# Mutating a minibinder against a bacterial carboxypeptidase regulatory-like domain-containing protein

Target sequence: MLVMLVAVPVLSRAESPERAPPGVFIGTVIGVKSGEPVPDVAVIATSPSFSGERGAVTDEQGRYRLPMLPAGTYTLRFEHPDFNTYSRSDILLRANRTVRVKVELLELPPPPPPPDPAIVKQTRK

Starting binder, 90 residues: GEETERFRVRAVDPGAELPPDSTMPWEFTRPGYTLSMIAVATSPRTMDVFFTVTRTGKLSRKQRRAIRRDIRFLLRRVRKVLREARRARR

Modelled complex:
Amino acid sequence: MLVMLVAVPVLSRAESPERAPPGVFIGTVIGVKSGEPVPDVAVIATSPSFSGERGAVTDEQGRYRLPMLPAGTYTLRFEHPDFNTYSRSDILLRANRTVRVKVELLELPPPPPPPDPAIVKQTRK
Amino acid sequence: GEETERFRVRAVDPGAELPPDSTMPWEFTRPGYTLSMIAVATSPRTMDVFFTVTRTGKLSRKQRRAIRRDIRFLLRRVRKVLREARRARR
């Protein structure tokens, strides 16, 4: 009956924040046709500077922020089910820099209507 | 008050060869809650995925549904990264 709780908040020094990769992407996403901000867009950053990916989601004003990025050359990918996916590559991000990338996404055509709008009543709430 | 719930999921791809120290931090900030994910490679074929939900009140049914959808999306991203680690060996 061995319970192992490994909670290790080891803050020996404040040097870690000073060594953080300080680059930041910010920006907004709007629809090409509507001109309106697009919420819920996944903004995905990749770079040879690190393994994996980093991501954020646009807010109700279409704004996004990707902080604490190491310096490097980035690809930003913008995904939303109602819009064409867009990618922009070869974006140089230097240390201590904030780069603003404003994006316009092209709306996908609406899906075809359902074949029968008949009397499908909802069950009781 | 502010409350925090945590979940852990393990993602395994037998054919993957993840670089050491691969990580995937993600954050969704939505009205009434924040969903954070950090995925960390714990072996060449495994990512341990940690989700944190921080909320200021009780989650509605719509919010719970949105959290589930966001988690599914994030797990698909994790599996994609594992799958790409297979292609990188080609």
């Amino acid at each position: 009956m061995l319970v192992m709780l490994v909670a290790v908040p080891v803050l020996s020094r404040a040097e870690s924040p000073e060594r953080a990769p300080p680059g930041v992407f910010i920006g907004t996403v709007i629809g090409v046709k509507s001109g309106e901000p697009v919420p819920d867009v996944a903004v995905i950053a990749t770079s040879p500077s690190f393994s994996g990916e980093r991501g954020a989601v646009t807010d109700e004003q279409g704004r996004y922020r990707l902080p604490m990025l190491p310096a490097g050359t980035y690809t930003l990918r913008f995904e939303h089910p109602d819009f064409n996916t867009y990618s922009r590559s070869d974006i140089l991000l230097r240390a201590n820099r904030t780069v603003r990338v404003k994006v316009e996404l092209l709306e996908l055509p609406p899906p075809p209507p359902p074949p029968d709008p008949a009397i499908v009543k909802q069950t009781r709430k | 008050g502010e409350e925090t719930e945590r979940f852990r999921v393990r993602a395994v791809d037998p054919g993957a060869e993840l670089p050491p120290d691969s990580t995937m931090p993600w954050e969704f900030t939505r009205p009434g809650y924040t969903l954070s994910m950090i995925a960390v490679a714990t072996s060449p074929r495994t990512m341990d995925v940690f989700f944190t939900v921080t909320r200021t009140g009780k989650l509605s049914r719509k919010q719970r549904r949105a959290i589930r959808r966001d988690i599914r999306f994030l797990l698909r991203r994790v599996r994609k990264v594992l799958r790409e680690a297979r292609r990188a060996r080609r």

The site on this target lies mostly on β-strands. It includes the stretch from Ser51 to Val57, along with Asp40, Ala42, Ile44 and Glu79. The binder meets it with its second strand, the preceding loop and its first helix.

All structures and outcomes here are computed rather than measured, with each effect judged by comparing modelled interfaces. Each variant is made from the best design so far, called the working design, and compared with it.

## Pro25 to Gly and Glu27 to Thr

In the binder's second strand, Pro25 rests against target Arg54 and forms a backbone hydrogen bond with Gly55. Binder Glu27 only grazes target residues 55 to 57. How would binding shift with Pro25 to Gly and Glu27 to Thr?

Prediction: It would probably strengthen greatly, and both mutations are kept. The binder repositions, with Gly25 bonding to the backbone of target Glu53 and Gly55, and Thr27 to that of Gly55. Binder Phe73 leaves target Ala42. Proline lacks a backbone NH, so replacing it plausibly improves strand pairing, though neither mutation is tested alone.

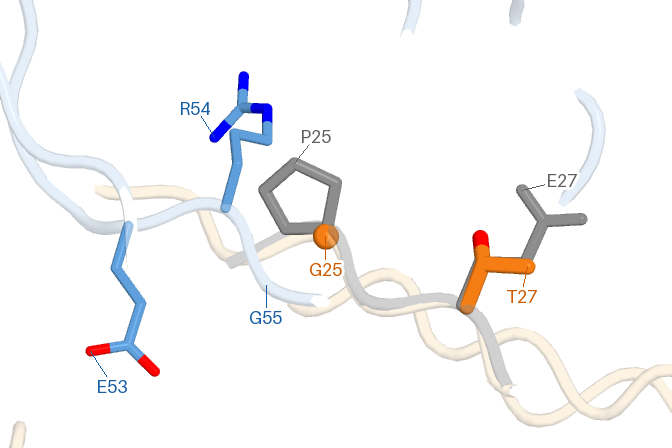
Pro25 to Gly and Glu27 to Thr, with old side chains gray, new ones orange, and target Glu53, Arg54 and Gly55 blue. Throughout, dashed lines are the polar contacts of just the one model drawn; a bond that most other predictions lack is treated as absent in the text.

## Arg10 to Trp and Arg30 to Lys

Binder Arg10, in the first strand, has no lasting target contact, while Arg30, in the second, forms a salt bridge with target Asp40. True or false: Arg10 to Trp with Arg30 to Lys would boost affinity?

Prediction: False; modelled affinity falls sharply, and the pair is dropped. No reliable binding position emerges. Lysine may pair less well with Asp40, or tryptophan may disturb the binder's fold.

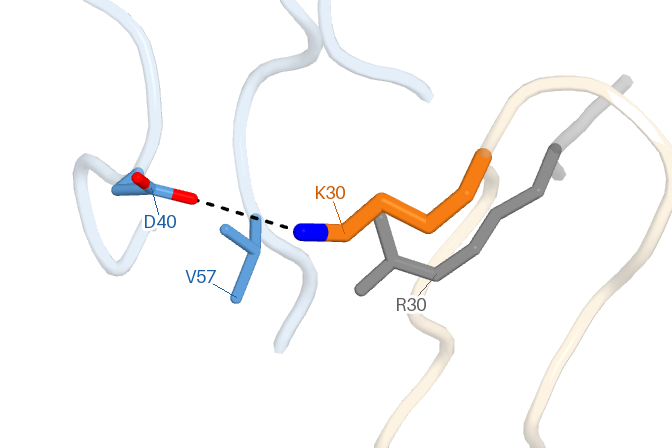
Arg30 to Lys, with target Asp40 and Val57.

## Arg77 to Tyr

From the binder's first helix, Arg77 forms salt bridges with target Glu53 and Glu79. Is the Arg77 to Tyr variant worth synthesizing for tighter binding?

Prediction: No, it probably binds far worse, so arginine stays. The variant cannot be placed on the target with confidence. A neutral ring presumably cannot replace a positive charge beside two acidic residues.

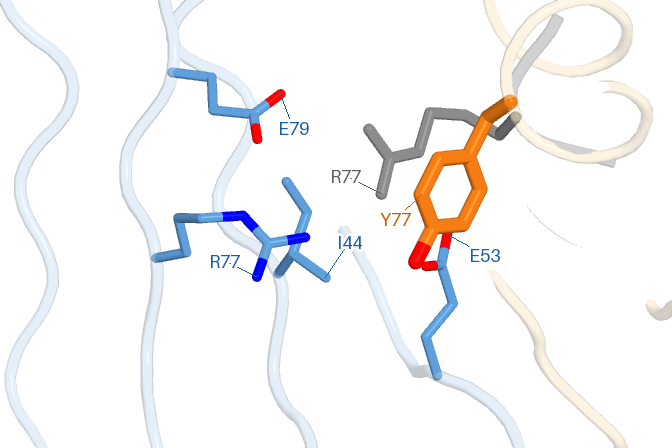
Binder Arg77 to Tyr, overlaid on the earlier pose near target Ile44, Glu53 and Glu79.

## Trp26 to Phe and Arg77 to Ser

Trp26, in the binder's second strand, covers target Ala42, Ile44, Glu53, Gly55 and Ala56 and hydrogen-bonds to Glu53. Binder Arg77 pairs with target Glu53 and Glu79. Which label fits Trp26 to Phe with Arg77 to Ser: beneficial, detrimental or neutral?

Prediction: Strongly detrimental, and neither is kept. The bound arrangement becomes uncertain. A smaller ring with no hydrogen-bond donor and the loss of a positive charge could both contribute.

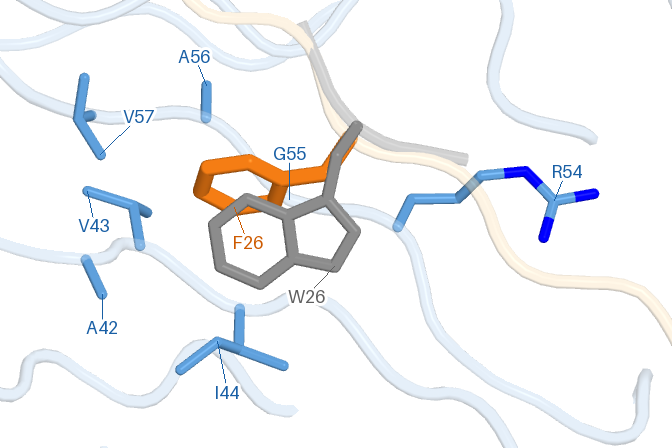
Trp26 to Phe, overlaid on the earlier pose near target Ala42, Ile44, Gly55 and Ala56.

## Gly25 to Glu

Binder Gly25 holds target Glu53 and Gly55 through backbone hydrogen bonds alone. Does Gly25 to Glu give better affinity than the working design has?

Prediction: Yes, better affinity is expected, and Glu25 is carried forward. It keeps both backbone bonds, lies against target Arg54 and forms a salt bridge with it. The added side-chain contact probably helps, and glutamate is also less flexible in a strand than glycine.

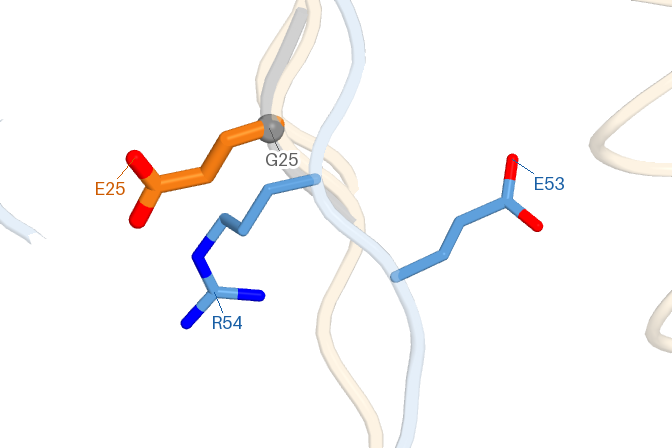
Gly25 to Glu, with target Glu53 and Arg54.

## Trp26 to Tyr

Binder Trp26 spans the target patch around Ala42, Ile44 and Gly55 while hydrogen-bonding to Glu53. How would binding shift with Trp26 to Tyr?

Prediction: It would likely weaken greatly, so tryptophan stays. Tyr26 still bonds to Glu53 and touches Gly55, but loses target Ala42, Ile44 and Ala56. The binder moves, bringing its Phe28 onto Ala56. Tryptophan's broad nonpolar surface seems to supply something the hydrogen bond alone cannot.

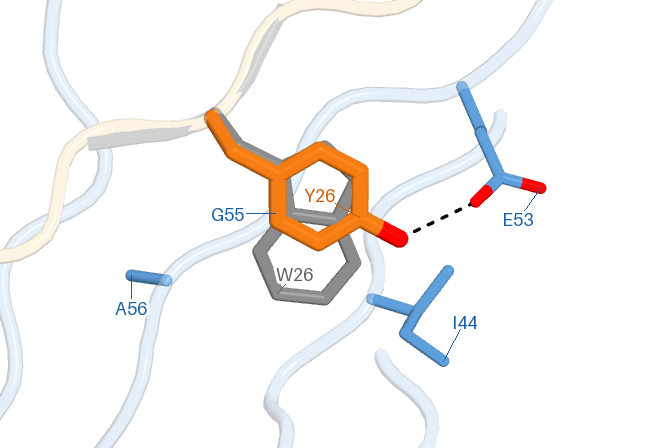
Trp26 to Tyr, with target Ile44, Glu53, Gly55 and Ala56.

## Ser22 to Thr

Ser22, in the loop before the binder's second strand, just brushes target Ser51. True or false: Ser22 to Thr would boost affinity?

Prediction: True, computed affinity goes up, and Thr22 joins the working design. It both hydrogen-bonds to Ser51 and nestles against it. The extra methyl group may add contact while orienting the hydroxyl.

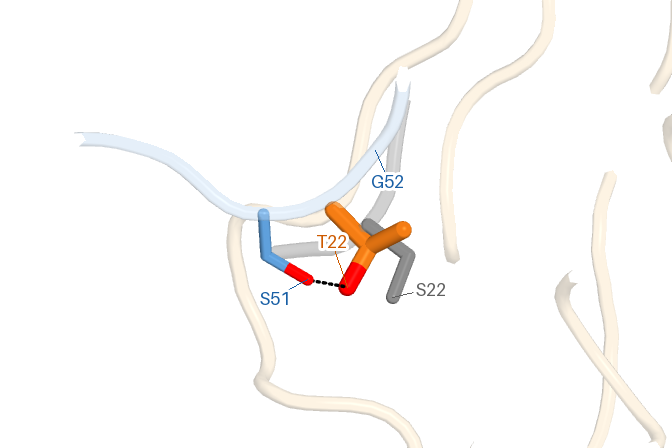
Ser22 to Thr, with target Ser51 and Gly52.

## Glu25 to Trp

Besides its backbone bonds, binder Glu25 makes a salt bridge with target Arg54. Is the Glu25 to Trp variant worth making for tighter binding?

Prediction: Probably not; modelled binding looks unchanged, and glutamate stays. Trp25 preserves the backbone bonds and trades Arg54 for target Met68. The new nonpolar contact may offset the lost charge pair.

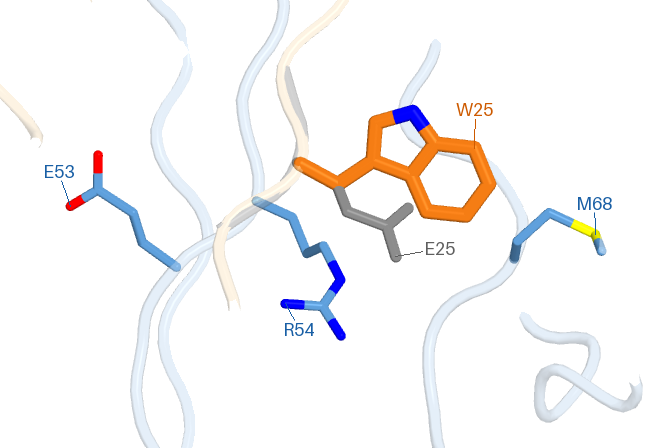
Glu25 to Trp, with target Glu53, Arg54 and Met68.

## Thr23 to Tyr and Phe28 to Tyr

In the binder's second strand, Thr23 pairs with the backbone of target Ser51 and Glu53 and hydrogen-bonds to Arg54. Binder Phe28 sits on target Val57. Is Thr23 to Tyr with Phe28 to Tyr beneficial, detrimental or neutral?

Prediction: Strongly detrimental, and both are discarded. The binder shifts, keeping that backbone pairing and the Val57 contact. Tyr23 leans on Arg54 without hydrogen bonds, and binder Glu25 loses its hold on Arg54. Disruption there may be costly, though this variant cannot separate the two mutations.

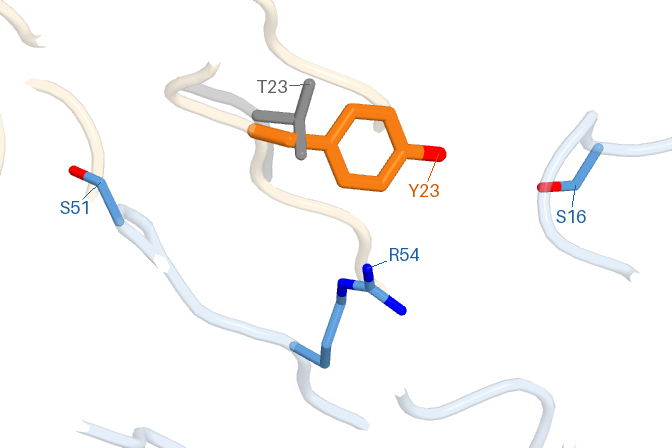
Thr23 to Tyr, with target Ser51 and Arg54.

## Phe28 to Tyr

Binder Phe28 makes a nonpolar contact with target Val57. Does Phe28 to Tyr alone improve on the working design's affinity?

Prediction: No, poorer affinity is expected, and phenylalanine stays. Tyr28 still touches Val57, so the contacts do not explain the loss. The drop is smaller than with both tyrosines, suggesting that Tyr23 adds a cost of its own.

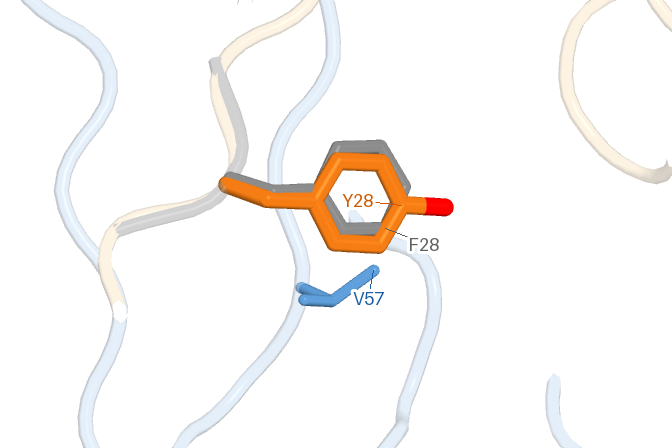
Phe28 to Tyr, with target Val57.

## Thr27 to Tyr

Binder Thr27 shares a backbone hydrogen bond with target Gly55. How would binding shift with Thr27 to Tyr?

Prediction: It would probably not shift, and threonine is retained. Tyr27 keeps that bond, adds another to the backbone of target Val57 and reaches Pro67. These extra contacts bring no clear gain, for reasons that are not evident.

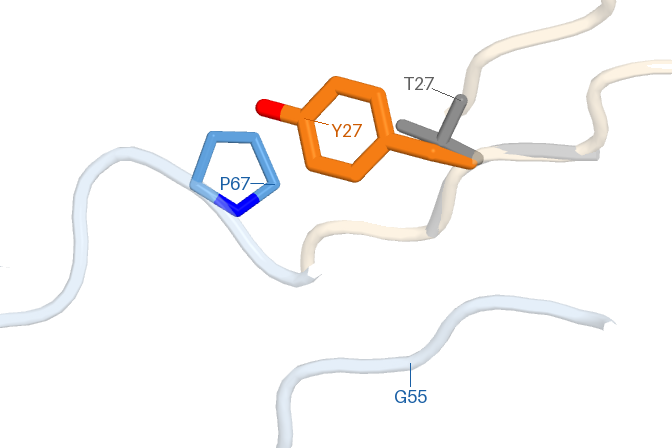
Thr27 to Tyr, with target Gly55 and Pro67.

## Thr23 to Glu and Arg77 to Lys

Binder Thr23 hydrogen-bonds to target Arg54, while binder Arg77 now lies on target Ile44 and pairs with Glu53. True or false: Thr23 to Glu with Arg77 to Lys would boost affinity?

Prediction: False; computed affinity drops steeply, and neither is adopted. In an altered pose, Glu23 keeps its backbone pairing and forms a salt bridge with Arg54, while Lys77 leaves Ile44 and Glu53 for target Glu79. Complementary charges apparently cannot replace the original geometry, though either mutation could be responsible.

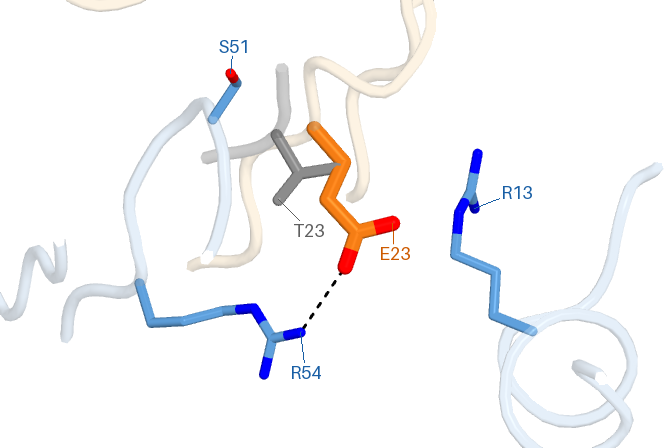
Thr23 to Glu, with target Ser51 and Arg54.

## Thr22 to Asn

Binder Thr22 touches target Ser51 and hydrogen-bonds to it. Is the Thr22 to Asn variant worth synthesizing for tighter binding?

Prediction: No, it probably binds worse, so threonine stays. Asn22 bonds to the backbone of target Gly52 instead. Binder Pro19 loses Ser51, and binder Thr23 loses its bonds to target Arg54, which suggests that Thr22 helps position its neighbours.

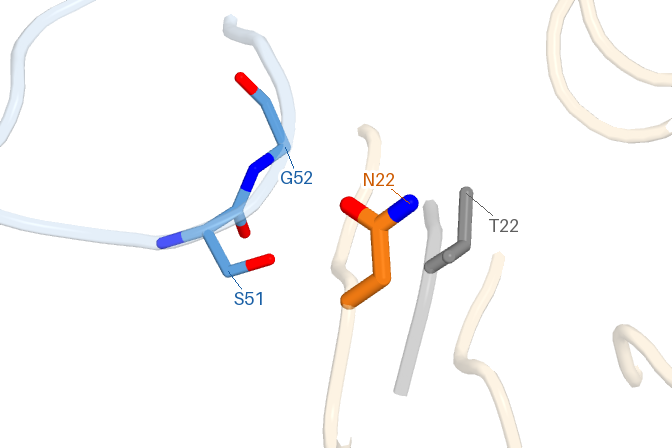
Thr22 to Asn, with target Ser51 and Gly52.

## Glu25 to Arg

Binder Glu25 sets a negative charge against target Arg54. Which label fits Glu25 to Arg: beneficial, detrimental or neutral?

Prediction: Detrimental, and glutamate remains. Arg25 keeps the backbone bonds and still touches Arg54, but puts two positive charges together. Since uncharged tryptophan is tolerated here, repulsion is a likelier cause than the missing salt bridge alone.

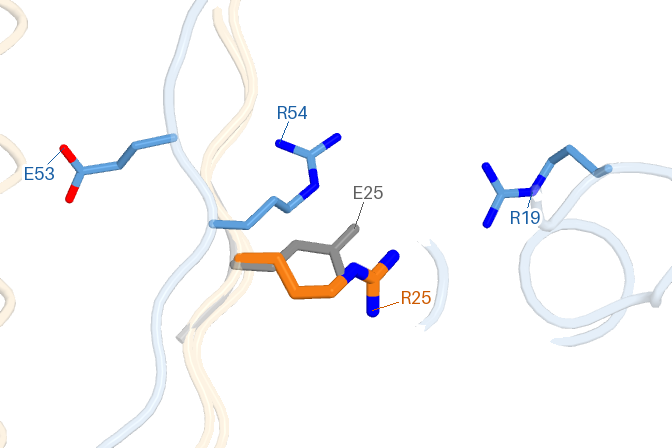
Glu25 to Arg, with target Glu53 and Arg54.

## Val81 to Glu

Val81, in the binder's first helix, makes only glancing contact with target Glu53. Does Val81 to Glu give better affinity than the working design has?

Prediction: No, about equal affinity is expected, and valine stays. Glu81 brings a like charge near Glu53 without evident penalty, perhaps because water screens it at the interface's edge.

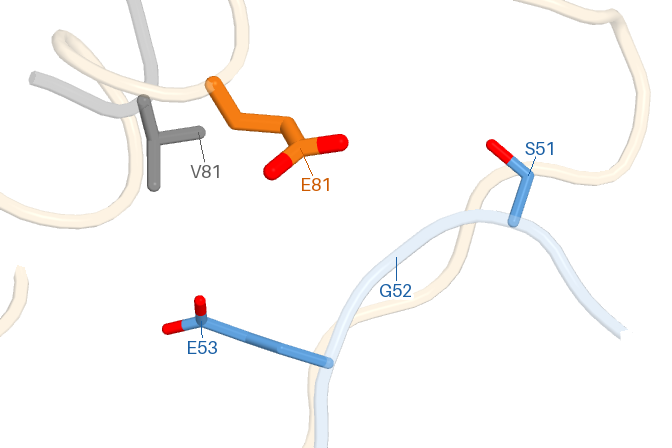
Val81 to Glu, with target Ser51, Gly52 and Glu53.

## Val81 to Arg

Binder Val81 scarcely reaches target Glu53. How would binding shift with Val81 to Arg?

Prediction: It would probably stay level, so the mutation is not kept. Arg81 merely skims target Ser51, the binder moves, and its Thr23 loses a backbone hydrogen bond to target Arg54. With neither charge making a difference, position 81 appears peripheral.

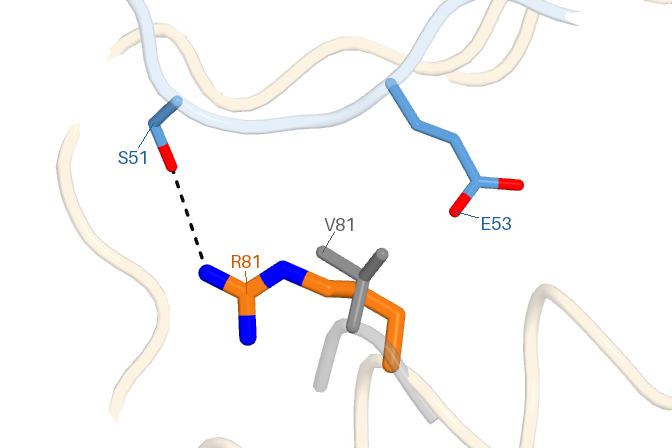
Val81 to Arg, with target Ser51 and Glu53.

## Met24 to Lys

Met24, in the binder's second strand, rests against target Glu53. True or false: Met24 to Lys would boost affinity?

Prediction: False; modelled affinity falls greatly, and methionine stays. Lys24 gains a salt bridge with Glu53, but the binder shifts and its Pro19 and Thr22 both lose target Ser51. The new charge pair seems to come at the expense of the loop's fit.

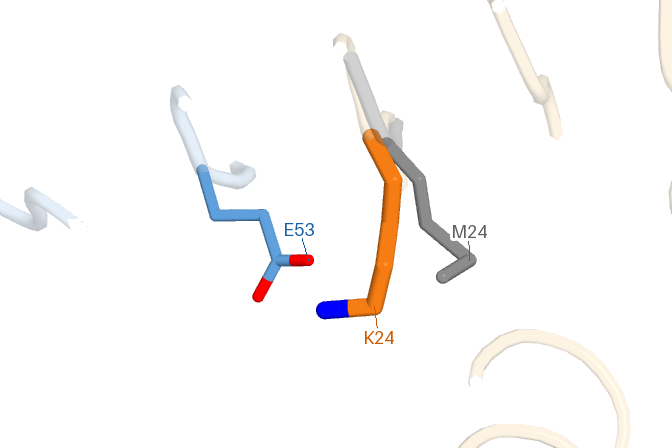
Met24 to Lys, with target Glu53.

## Arg30 to Asn and Arg77 to Tyr

Binder Arg30 pairs with target Asp40, and binder Arg77 contacts target Ile44 and Glu53. Is the variant with Arg30 to Asn and Arg77 to Tyr worth making for tighter binding?

Prediction: No, it probably binds far worse and is set aside. No dependable complex emerges, plausibly because both salt-bridging charges are gone. Tyr77 alone is already damaging in an earlier working design, so the share due to Asn30 is unknown.

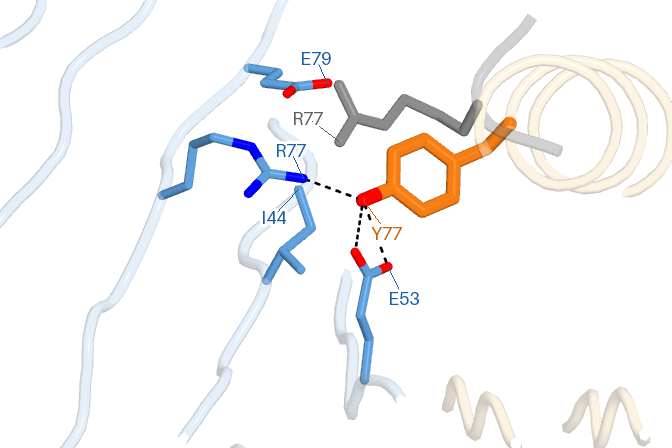
Binder Arg77 to Tyr, with target Ile44, Glu53 and Glu79.

## What this target wants from a binder

The best design carries Ser22 to Thr, Pro25 to Glu (by way of Gly) and Glu27 to Thr. It is predicted to bind far better than the starting binder, through a confidently modelled interface.

Final sequence: GEETERFRVRAVDPGAELPPDTTMEWTFTRPGYTLSMIAVATSPRTMDVFFTVTRTGKLSRKQRRAIRRDIRFLLRRVRKVLREARRARR

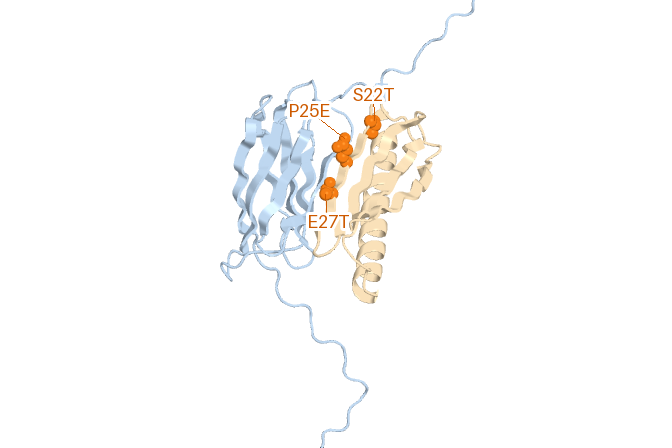
The final complex, with the target pale blue, the binder pale orange and side chains that differ from the start as orange spheres.

The predictions favor a binder strand whose residues 23, 25 and 27 pair with the backbone of target Ser51, Glu53 and Gly55. At one end, binder Thr22 and Thr23 offer small hydroxyl-bearing side chains to target Ser51 and Arg54. Binder position 25 suits either glutamate facing target Arg54 or tryptophan reaching Met68. Position 27 accepts threonine or tyrosine, and position 81 tolerates either charge.

They also favor the binder's broad Trp26 over target Ala42, Ile44 and Gly55, its Met24 against target Glu53, and its Phe28 on target Val57. Binder Arg77 supplies a positive partner for Glu53. Binder Arg30 does the same for target Asp40, though its contribution is never isolated.

The predictions argue against tyrosine at binder positions 26, 28 or 77, asparagine at 22, lysine at 24, arginine at 25, and probably proline within the pairing strand. They also disfavor gaining a salt bridge at the price of displacing the contacts around it.